The binder covers a mostly helical surface of an ANR family transcriptional regulator from Salmonella. On this surface, charged side chains lie among nonpolar and aromatic ones.

Target sequence: MMSERMKQEGLLKGVTSAALRQHQSRGREALRLEMAGDYAAAARAWQQTANRAPHPQWRLFARERARQWRGKKAIIHRQGN

Starting binder, a 92-residue minibinder: MEEEVKEAVKKIKEKFPDLDEELKEILDEIEENADKLVKGEEEGTWKRFLKLEDRLREEVQKFLKEKKGKSEELIDLLSGLIMIIESRRALQ

Folding the sequences together gives this model.
């Protein structure tokens, strides 16, 4: 059973605490890929983040981020050749 | 909300006291504006945060090239900080 404080915080924003945690986890991975210079992988990670986001503003941000990185050359080349 | 951001910044500063001055300045600005960032009170603040995020990425990538050691932990902490801000602000 969730505490009243946790329910209050999650429900006031229209998302559950679990949904917020999952969104943060997916976004952290996308950001790690950006910082590593693997922009193609980051774009894919942001697209998956957008596809699964339950809040429209999370989807909007993630979609814009995915588009941003799809046009960028990777600092680290994809070595799966 | 803003306490999460300030705590995250404090942790980064404590674990990495030798950060480049530019990284420190970016973190200070985030900490000083934590309330505005997580509450999304103005468009200018959000646009400034996006610019700070770009600069942060560039500085991290330079830091990785010049520094050895615990770069993975720094990336993890910075990525967490950014997602706290973005996920919370977007709910406003």
């Amino acid at each position: 059973m969730m505490s009243e404080r946790m329910k209050q915080e999650g429900l006031l924003k229209g998302v559950t605490s679990a949904a917020l945690r999952q969104h943060q986890s997916r976004g952290r991975e996308a950001l790690r890929l950006e910082m590593a210079g693997d922009y193609a992988a980051a774009a894919r990670a942001w697209q998956q983040t957008a596809n699964r986001a339950p809040h429209p503003q999370w989807r909007l941000f993630a979609r814009e981020r995915a588009r941003q990185w799809r046009g960028k050359k990777a600092i680290i080349h994809r070595q799966g050749n | 909300m803003e306490e999460e951001v300030k705590e995250a910044v404090k942790k980064i500063k404590e674990k990495f006291p030798d950060l480049d001055e530019e990284l420190k300045e970016i973190l200070d600005e985030i900490e000083e504006n934590a309330d505005k960032l997580v509450k999304g009170e103005e468009e200018g603040t959000w646009k400034r945060f996006l610019k700070l995020e770009d600069r942060l990425r560039e500085e991290v990538q330079k830091f990785l090239k010049e520094k050895k050691g615990k770069s993975e932990e720094l990336i993890d902490l910075l990525s967490g900080l950014i997602m706290i801000i973005e996920s919370r602000r977007a709910l406003q």

Binder helix 3 faces the target's Glu34, Met35, Tyr39, Arg65 and Trp69. Helix 4 runs along the target from Met35 and Arg32, past Leu31, Arg28 and Gln24, to Trp58 and Phe61. All structures and binding effects here are model predictions, not experimental findings.

Each candidate changes the reference, the best design so far, which is initially the starting binder. Changes always refer to binder residues.

## Candidate 1: W46D, M83T, A90S

With W46D, M83T and A90S, predicted affinity decreases. In helix 4, Met83 lies against the target's His23, Gln24, Gly27, Arg28 and Leu31, a patch the shorter threonine only grazes. Asp46 loses a faint contact with target Phe61, Ser90 gains a backbone hydrogen bond with target Trp58, and the binder shifts. Lost packing at 83 is a plausible cause, though it is not isolated.

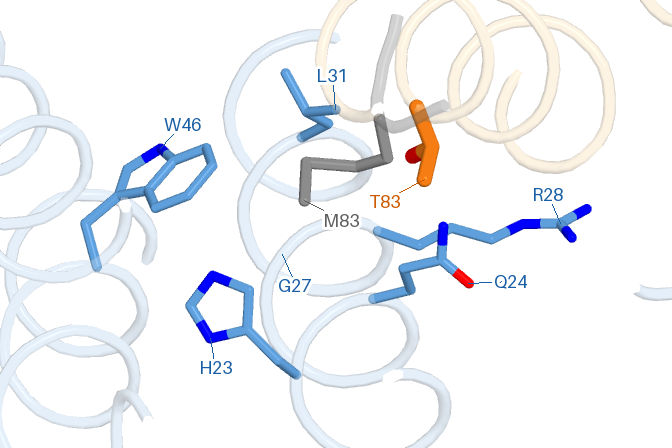
M83T near target Gln24, Arg28 and Leu31, with the old side chain gray, the new one orange and target residues blue. Dashes in these pictures mark polar contacts in a single prediction; the text counts only contacts that most of the models share.

## Candidate 2: Q92H

Q92H leaves predicted affinity essentially unchanged. Glutamine and histidine both just brush target Lys13 from the binder's tail, so this position seems to contribute little. The reference stays.

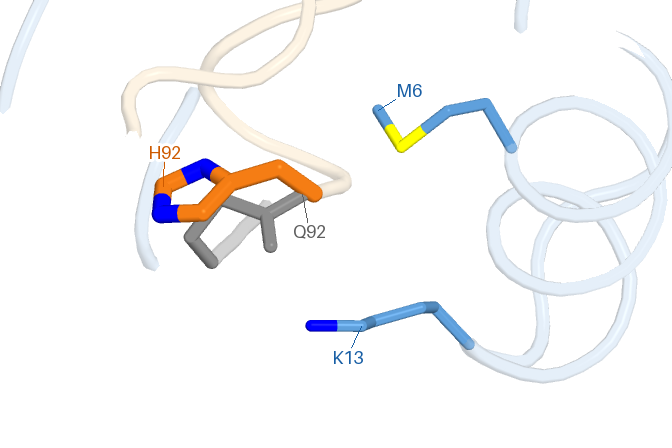
Q92H with target Met6 and Lys13.

## Candidate 3: W46M, E72D, M83D

Predicted affinity decreases sharply with W46M, E72D and M83D. Neither Met46 nor Asp72 holds a steady target contact. Asp83 forms a salt bridge with target Arg28 but gives up His23, Gln24 and Gly27. The binder shifts, and its Ser87 loses hydrogen bonds to target Gln24 and Trp58. A charge pair probably cannot replace methionine's broad packing, although the other changes may contribute.

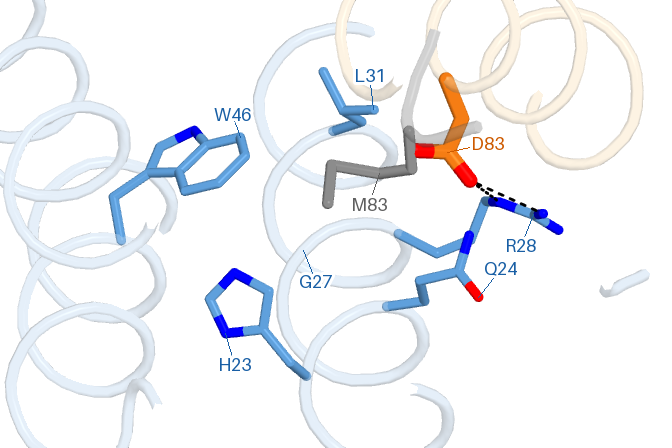
M83D among target His23, Gln24, Gly27, Arg28 and Leu31.

## Candidate 4: M1F, I82V, I84L

Combining M1F, I82V and I84L decreases predicted affinity. Position 1 stays off the interface, Val82 still rests on target Leu31, and Leu84 still skims target Gln24. Binder Glu86 loses its salt bridge to target Arg65. The smaller valine may fit less snugly, but the contacts single out no cause.

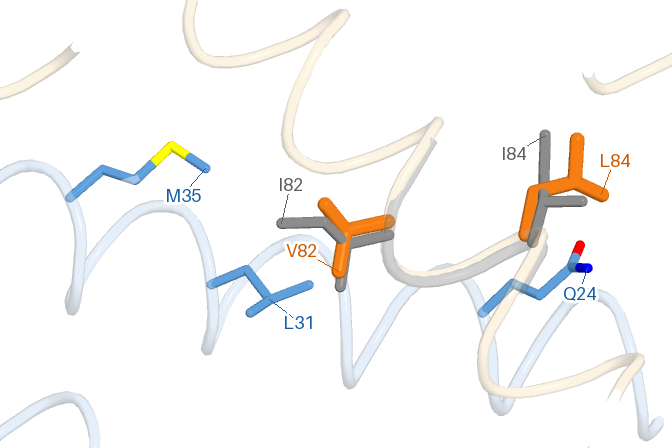
I82V and I84L with target Gln24, Leu31 and Met35.

## Candidate 5: R57K, V60F, S79F

R57K, V60F and S79F bring a large decrease in predicted affinity, and the binder cannot be placed reliably. In the reference, Arg57 pairs with target Glu34 and lies against Met35 and Trp69, Val60 grazes target Met35, and Ser79 sits against target Arg28. Two new rings may crowd the interface, and lysine lacks arginine's flat guanidinium group.

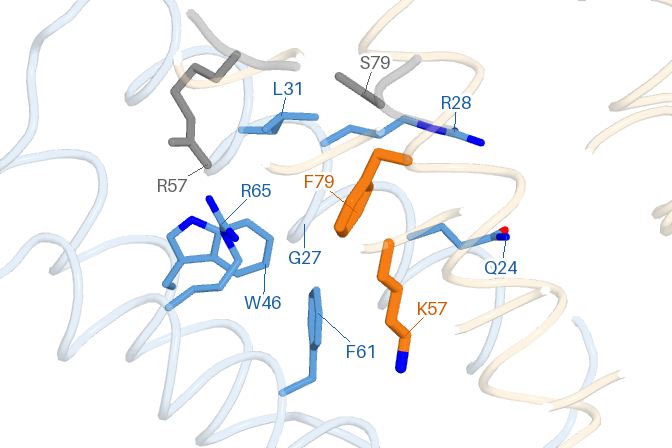
S79F and R57K with target Arg28, Leu31 and Arg65.

## Candidate 6: V60M

Predicted affinity holds steady with V60M. The longer side chain in helix 3 now packs against target Met35, while binder Gln61 loses its hydrogen bond to that residue's backbone. The two effects may cancel, and Val60 is kept.

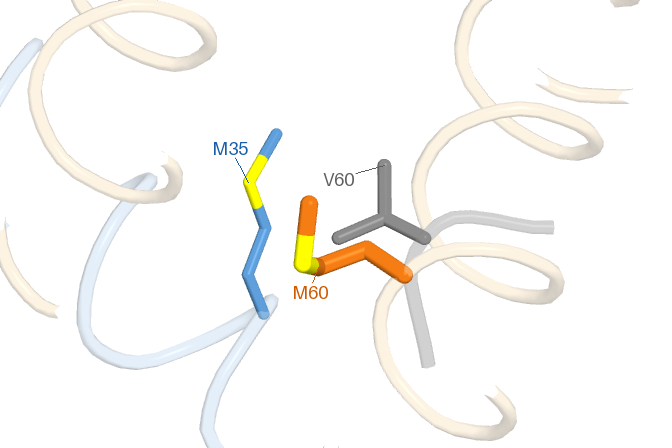
V60M beside target Met35.

## Candidate 7: Q61M

Q61M makes little difference to predicted affinity. Binder Gln61 hydrogen-bonds to target Tyr39 and the backbone of Glu34 and Met35, whereas methionine touches this region only lightly. Such bonds may yield little net benefit because water can also satisfy these groups. Gln61 remains.

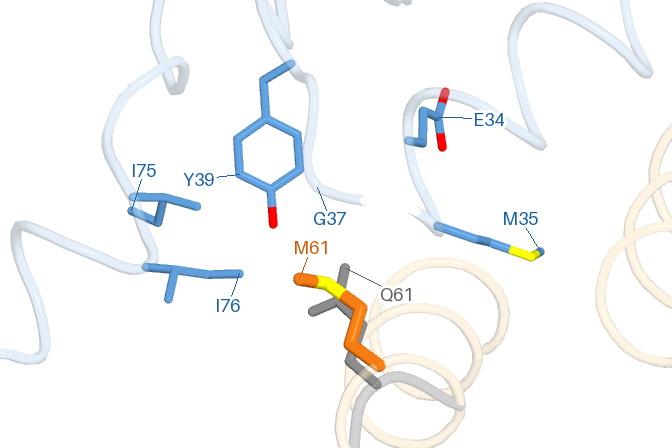
Q61M near target Glu34, Met35, Gly37 and Tyr39.

## Candidate 8: L64A

With L64A, predicted affinity increases. Leu64 in helix 3 only brushes target Met35, and alanine has no steady target contact. Binder Glu86 also loses its bridge to target Arg65, and Leu91 its contact with target Lys13. These losses do not explain the gain; perhaps less bulk lets the helices settle better. This candidate becomes the reference.

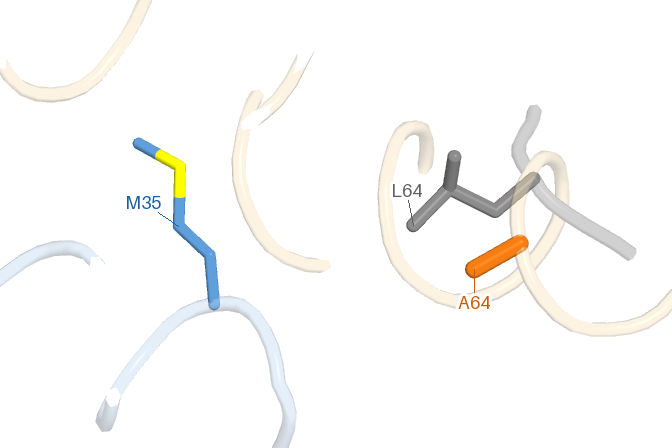
L64A beside target Met35.

## Candidate 9: I82K, S87W, L91I

For I82K, S87W and L91I together, predicted affinity decreases steeply, and no dependable binding arrangement emerges. Lysine puts a charge where Ile82 meets target Leu31. Tryptophan adds bulk where Ser87 hydrogen-bonds with target Gln24 and Trp58. Isoleucine alters the shape that fits target Val15, His55 and Trp58. Any of these could disrupt the seating of helix 4.

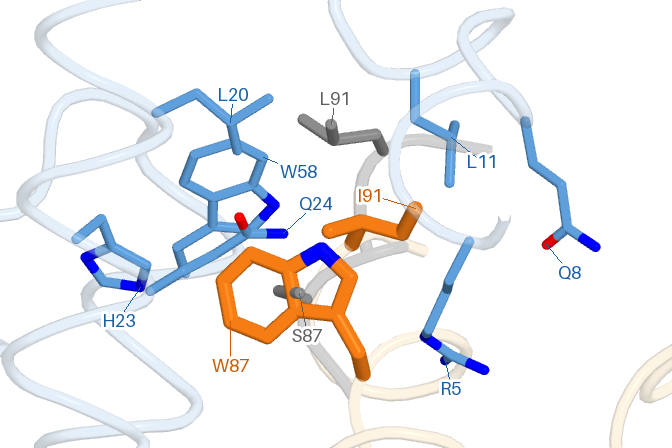
L91I and S87W with target Leu20, His23, Gln24 and Trp58.

## Candidate 10: E86R

E86R increases predicted affinity. Glu86 in helix 4 rests on target Phe61 and, in this reference, no longer bridges to Arg65. Arginine keeps the Phe61 contact despite approaching the like charge of Arg65, and binder Ser79 gains contact with target Arg32. A long side chain with a flat end may suit this aromatic site more than a negative charge does. E86R is carried forward.

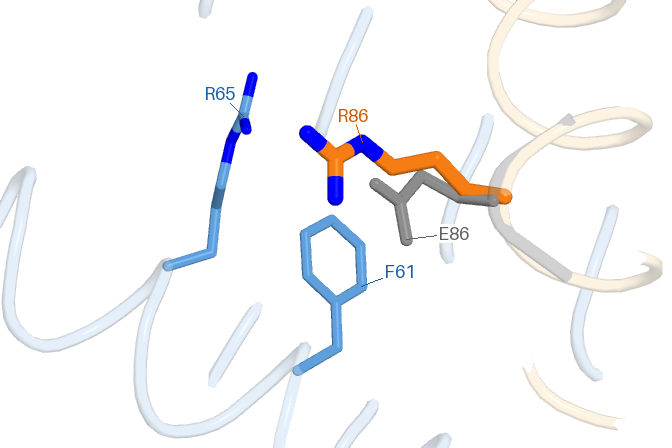
E86R with target Phe61 and Arg65.

## Candidate 11: S79E

A large decrease in predicted affinity follows S79E. Ser79 nestles among target Arg28, Leu31 and Arg32 and hydrogen-bonds to the Arg32 backbone. Glutamate trades that bond and the Arg28 contact for a salt bridge to Arg32, while binder Arg57 loses its bridge to target Glu34. The site appears too tight for a larger residue, even one of complementary charge.

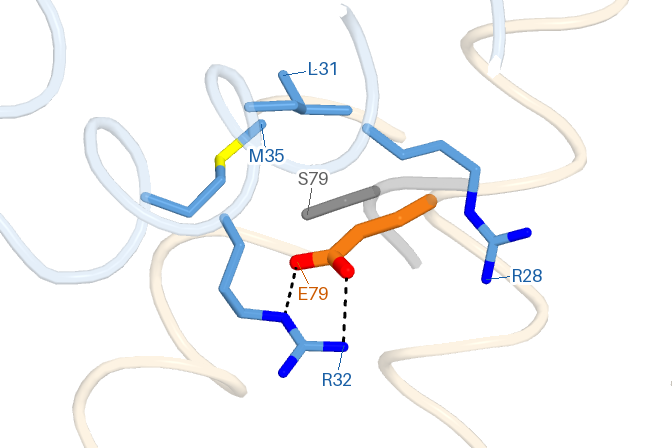
S79E among target Arg28, Leu31, Arg32 and Met35.

## Candidate 12: D76M

Predicted affinity decreases with D76M. Asp76 in helix 4 holds target Arg28 through a salt bridge and a backbone hydrogen bond. Methionine makes only glancing contact, and binder Ser79 loses its packing against target Arg32. A carboxylate seems well suited to this basic patch.

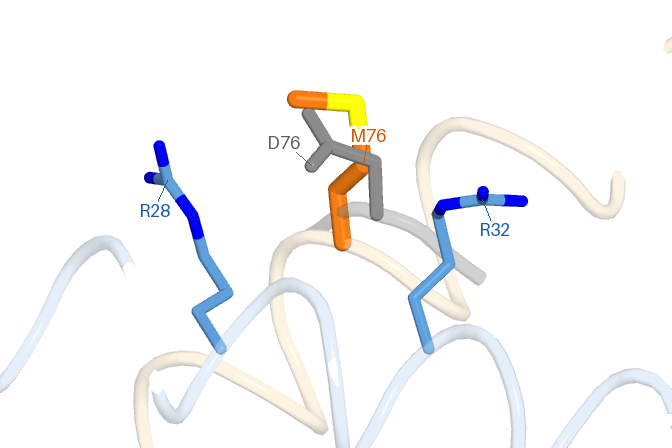
D76M with target Arg28 and Arg32.

## Candidate 13: E4Q, Q61R, D76E

E4Q, Q61R and D76E decrease predicted affinity greatly. Gln4 gains a hydrogen bond to target Gln24, but Arg61 loses glutamine's hydrogen bonds, and Glu76 fails to keep the bridge to target Arg28. Binder Glu53 also loses its bridge to target Arg65. Side-chain length may matter alongside charge at 76, though the changes cannot be separated.

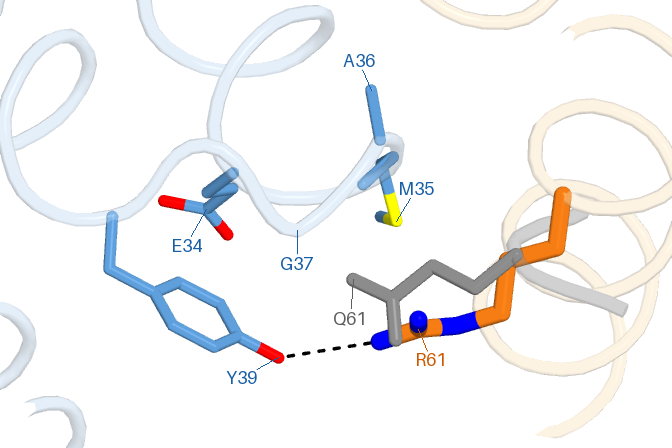
Q61R near target Glu34, Met35, Ala36, Gly37 and Tyr39.

## Candidate 14: E53K

With E53K, predicted affinity decreases sharply. Glu53 in helix 3 forms a salt bridge with target Arg65, whereas lysine finds no steady partner. Binder Arg57 also loses its packing on target Glu34, Met35 and Trp69. Repulsion from Arg65 probably unsettles this stretch of helix.

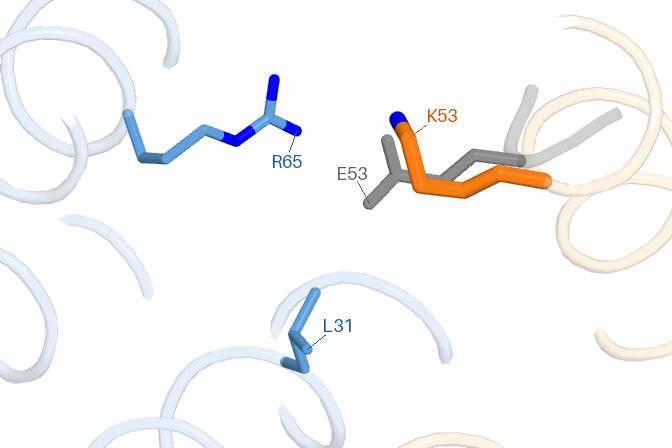
E53K with target Leu31 and Arg65.

## Candidate 15: L91F

L91F produces a large decrease in predicted affinity. Near the end of helix 4, leucine fits against target Val15, His55 and Trp58. Phenylalanine keeps Val15 and Trp58 and adds packing and a backbone hydrogen bond with target Lys13, but leaves His55. The contacts hardly explain so large a loss; the rigid ring may fit poorly.

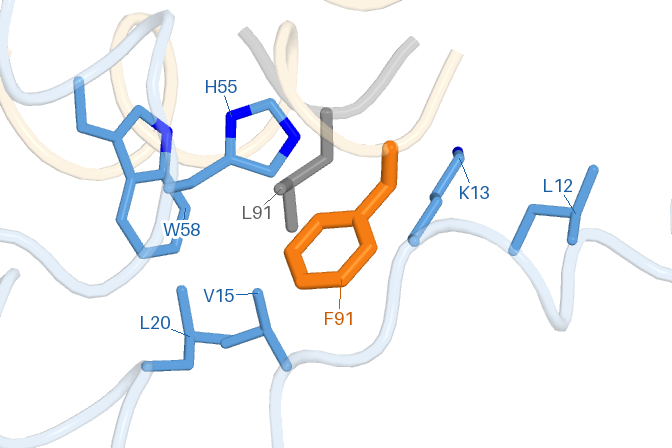
L91F among target Lys13, Val15, His55 and Trp58.

## Candidate 16: F63R, R86Y, A90M

Predicted affinity increases with F63R, R86Y and A90M. Position 63 makes no steady target contact before or after. Tyr86 extends beyond target Phe61 to Leu31, Trp46 and Arg65, replacing the like-charge approach to Arg65 with a hydrogen bond. Met90 packs on target Gln57, Trp58 and Phe61, a region alanine scarcely reaches. Fuller coverage of this aromatic surface is the likely benefit, though no change is isolated. All three enter the reference.

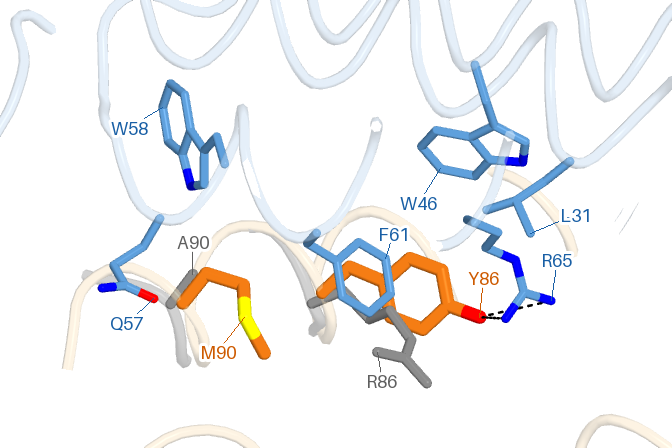
R86Y and A90M with target Leu31, Trp46, Gln57, Trp58, Phe61 and Arg65.

## Candidate 17: G80Q

G80Q leaves predicted affinity about level. Glutamine in helix 4 lies against target Arg28, which glycine only grazes. There is apparently room here but little to gain, and Gly80 stays.

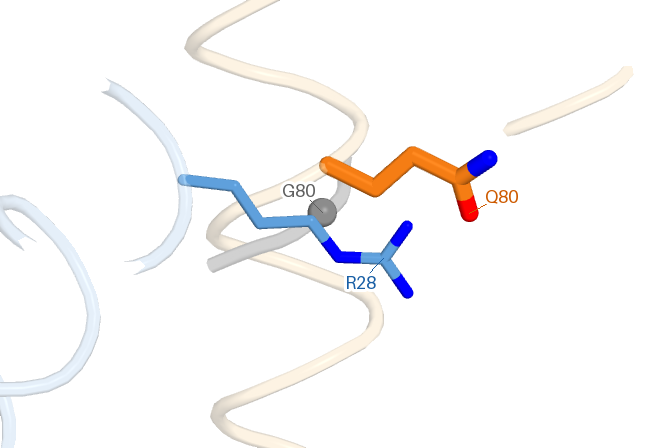
G80Q beside target Arg28.

## Candidate 18: L56M, Q61H, S87Q

L56M, Q61H and S87Q together decrease predicted affinity steeply. Met56 loses leucine's contact with target Met35, and His61 keeps only the hydrogen bond to the Met35 backbone. Gln87 hydrogen-bonds to the backbone of target Leu20 instead of to Gln24, while binder Tyr86 loses target Leu31 and Trp46. The longer residue at 87 may displace its neighbor, though the cause is not isolated.

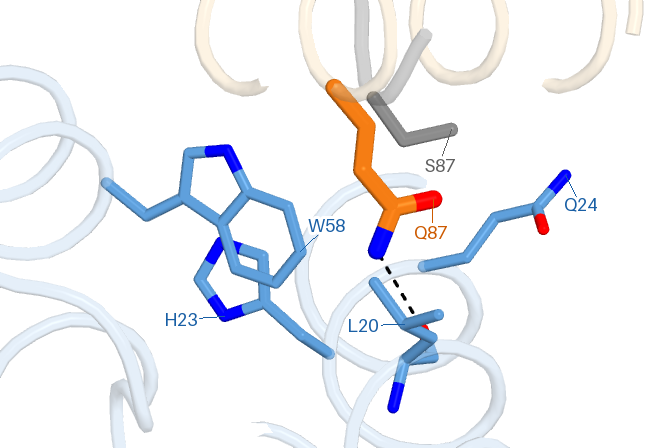
S87Q among target Leu20, His23, Gln24 and Trp58.

## Candidate 19: S79K

Predicted affinity decreases greatly with S79K. Lysine keeps contact with target Arg28 and Leu31 but loses serine's hold on Arg32, and binder Asp76 loses both bonds to Arg28. Charge repulsion may contribute, but since glutamate also fares badly here, size is the likelier common cause.

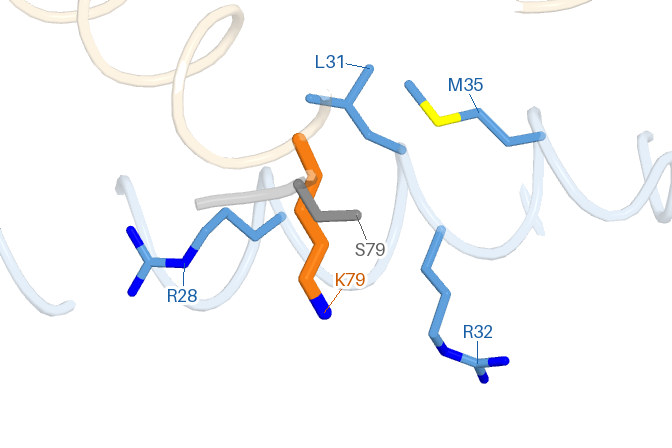
S79K among target Arg28, Leu31, Arg32 and Met35.

## What the target wants

The best design is candidate 16, which differs from the start by F63R, L64A, E86Y and A90M. Its predicted affinity is far higher, and its interface is modelled with confidence.

Final sequence: MEEEVKEAVKKIKEKFPDLDEELKEILDEIEENADKLVKGEEEGTWKRFLKLEDRLREEVQKRAKEKKGKSEELIDLLSGLIMIIYSRRMLQ

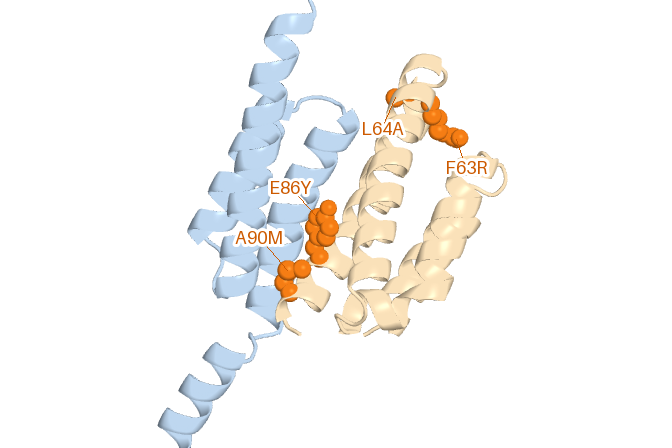
The final complex, with the target pale blue, the binder pale orange and side chains that differ from the start as orange spheres.

The predictions favor acidic binder residues facing two target arginines: Glu53 for Arg65 and Asp76 for Arg28. Between those arginines they favor a small Ser79, and near target Val15, His55 and Trp58 they favor Leu91. Single changes support each of these choices, as well as a small alanine at 64.

Evidence from combined changes favors broad packing along helix 4: Ile82 and Met83 around target Leu31, and Tyr86 and Met90 over the aromatic patch of target Trp46, Trp58 and Phe61. It also supports keeping a compact, polar Ser87, and Arg57 against target Glu34 and Trp69. Binder positions 60, 61, 80 and 92 each tolerate a substitution without benefit.

The predictions disfavor a positive charge at 53, loss of the aspartate at 76, long charged side chains at 79 and phenylalanine at 91. Less certainly, they disfavor short polar residues at 83 and larger ones at 87. A new salt bridge or hydrogen bond is not enough if the surrounding fit suffers.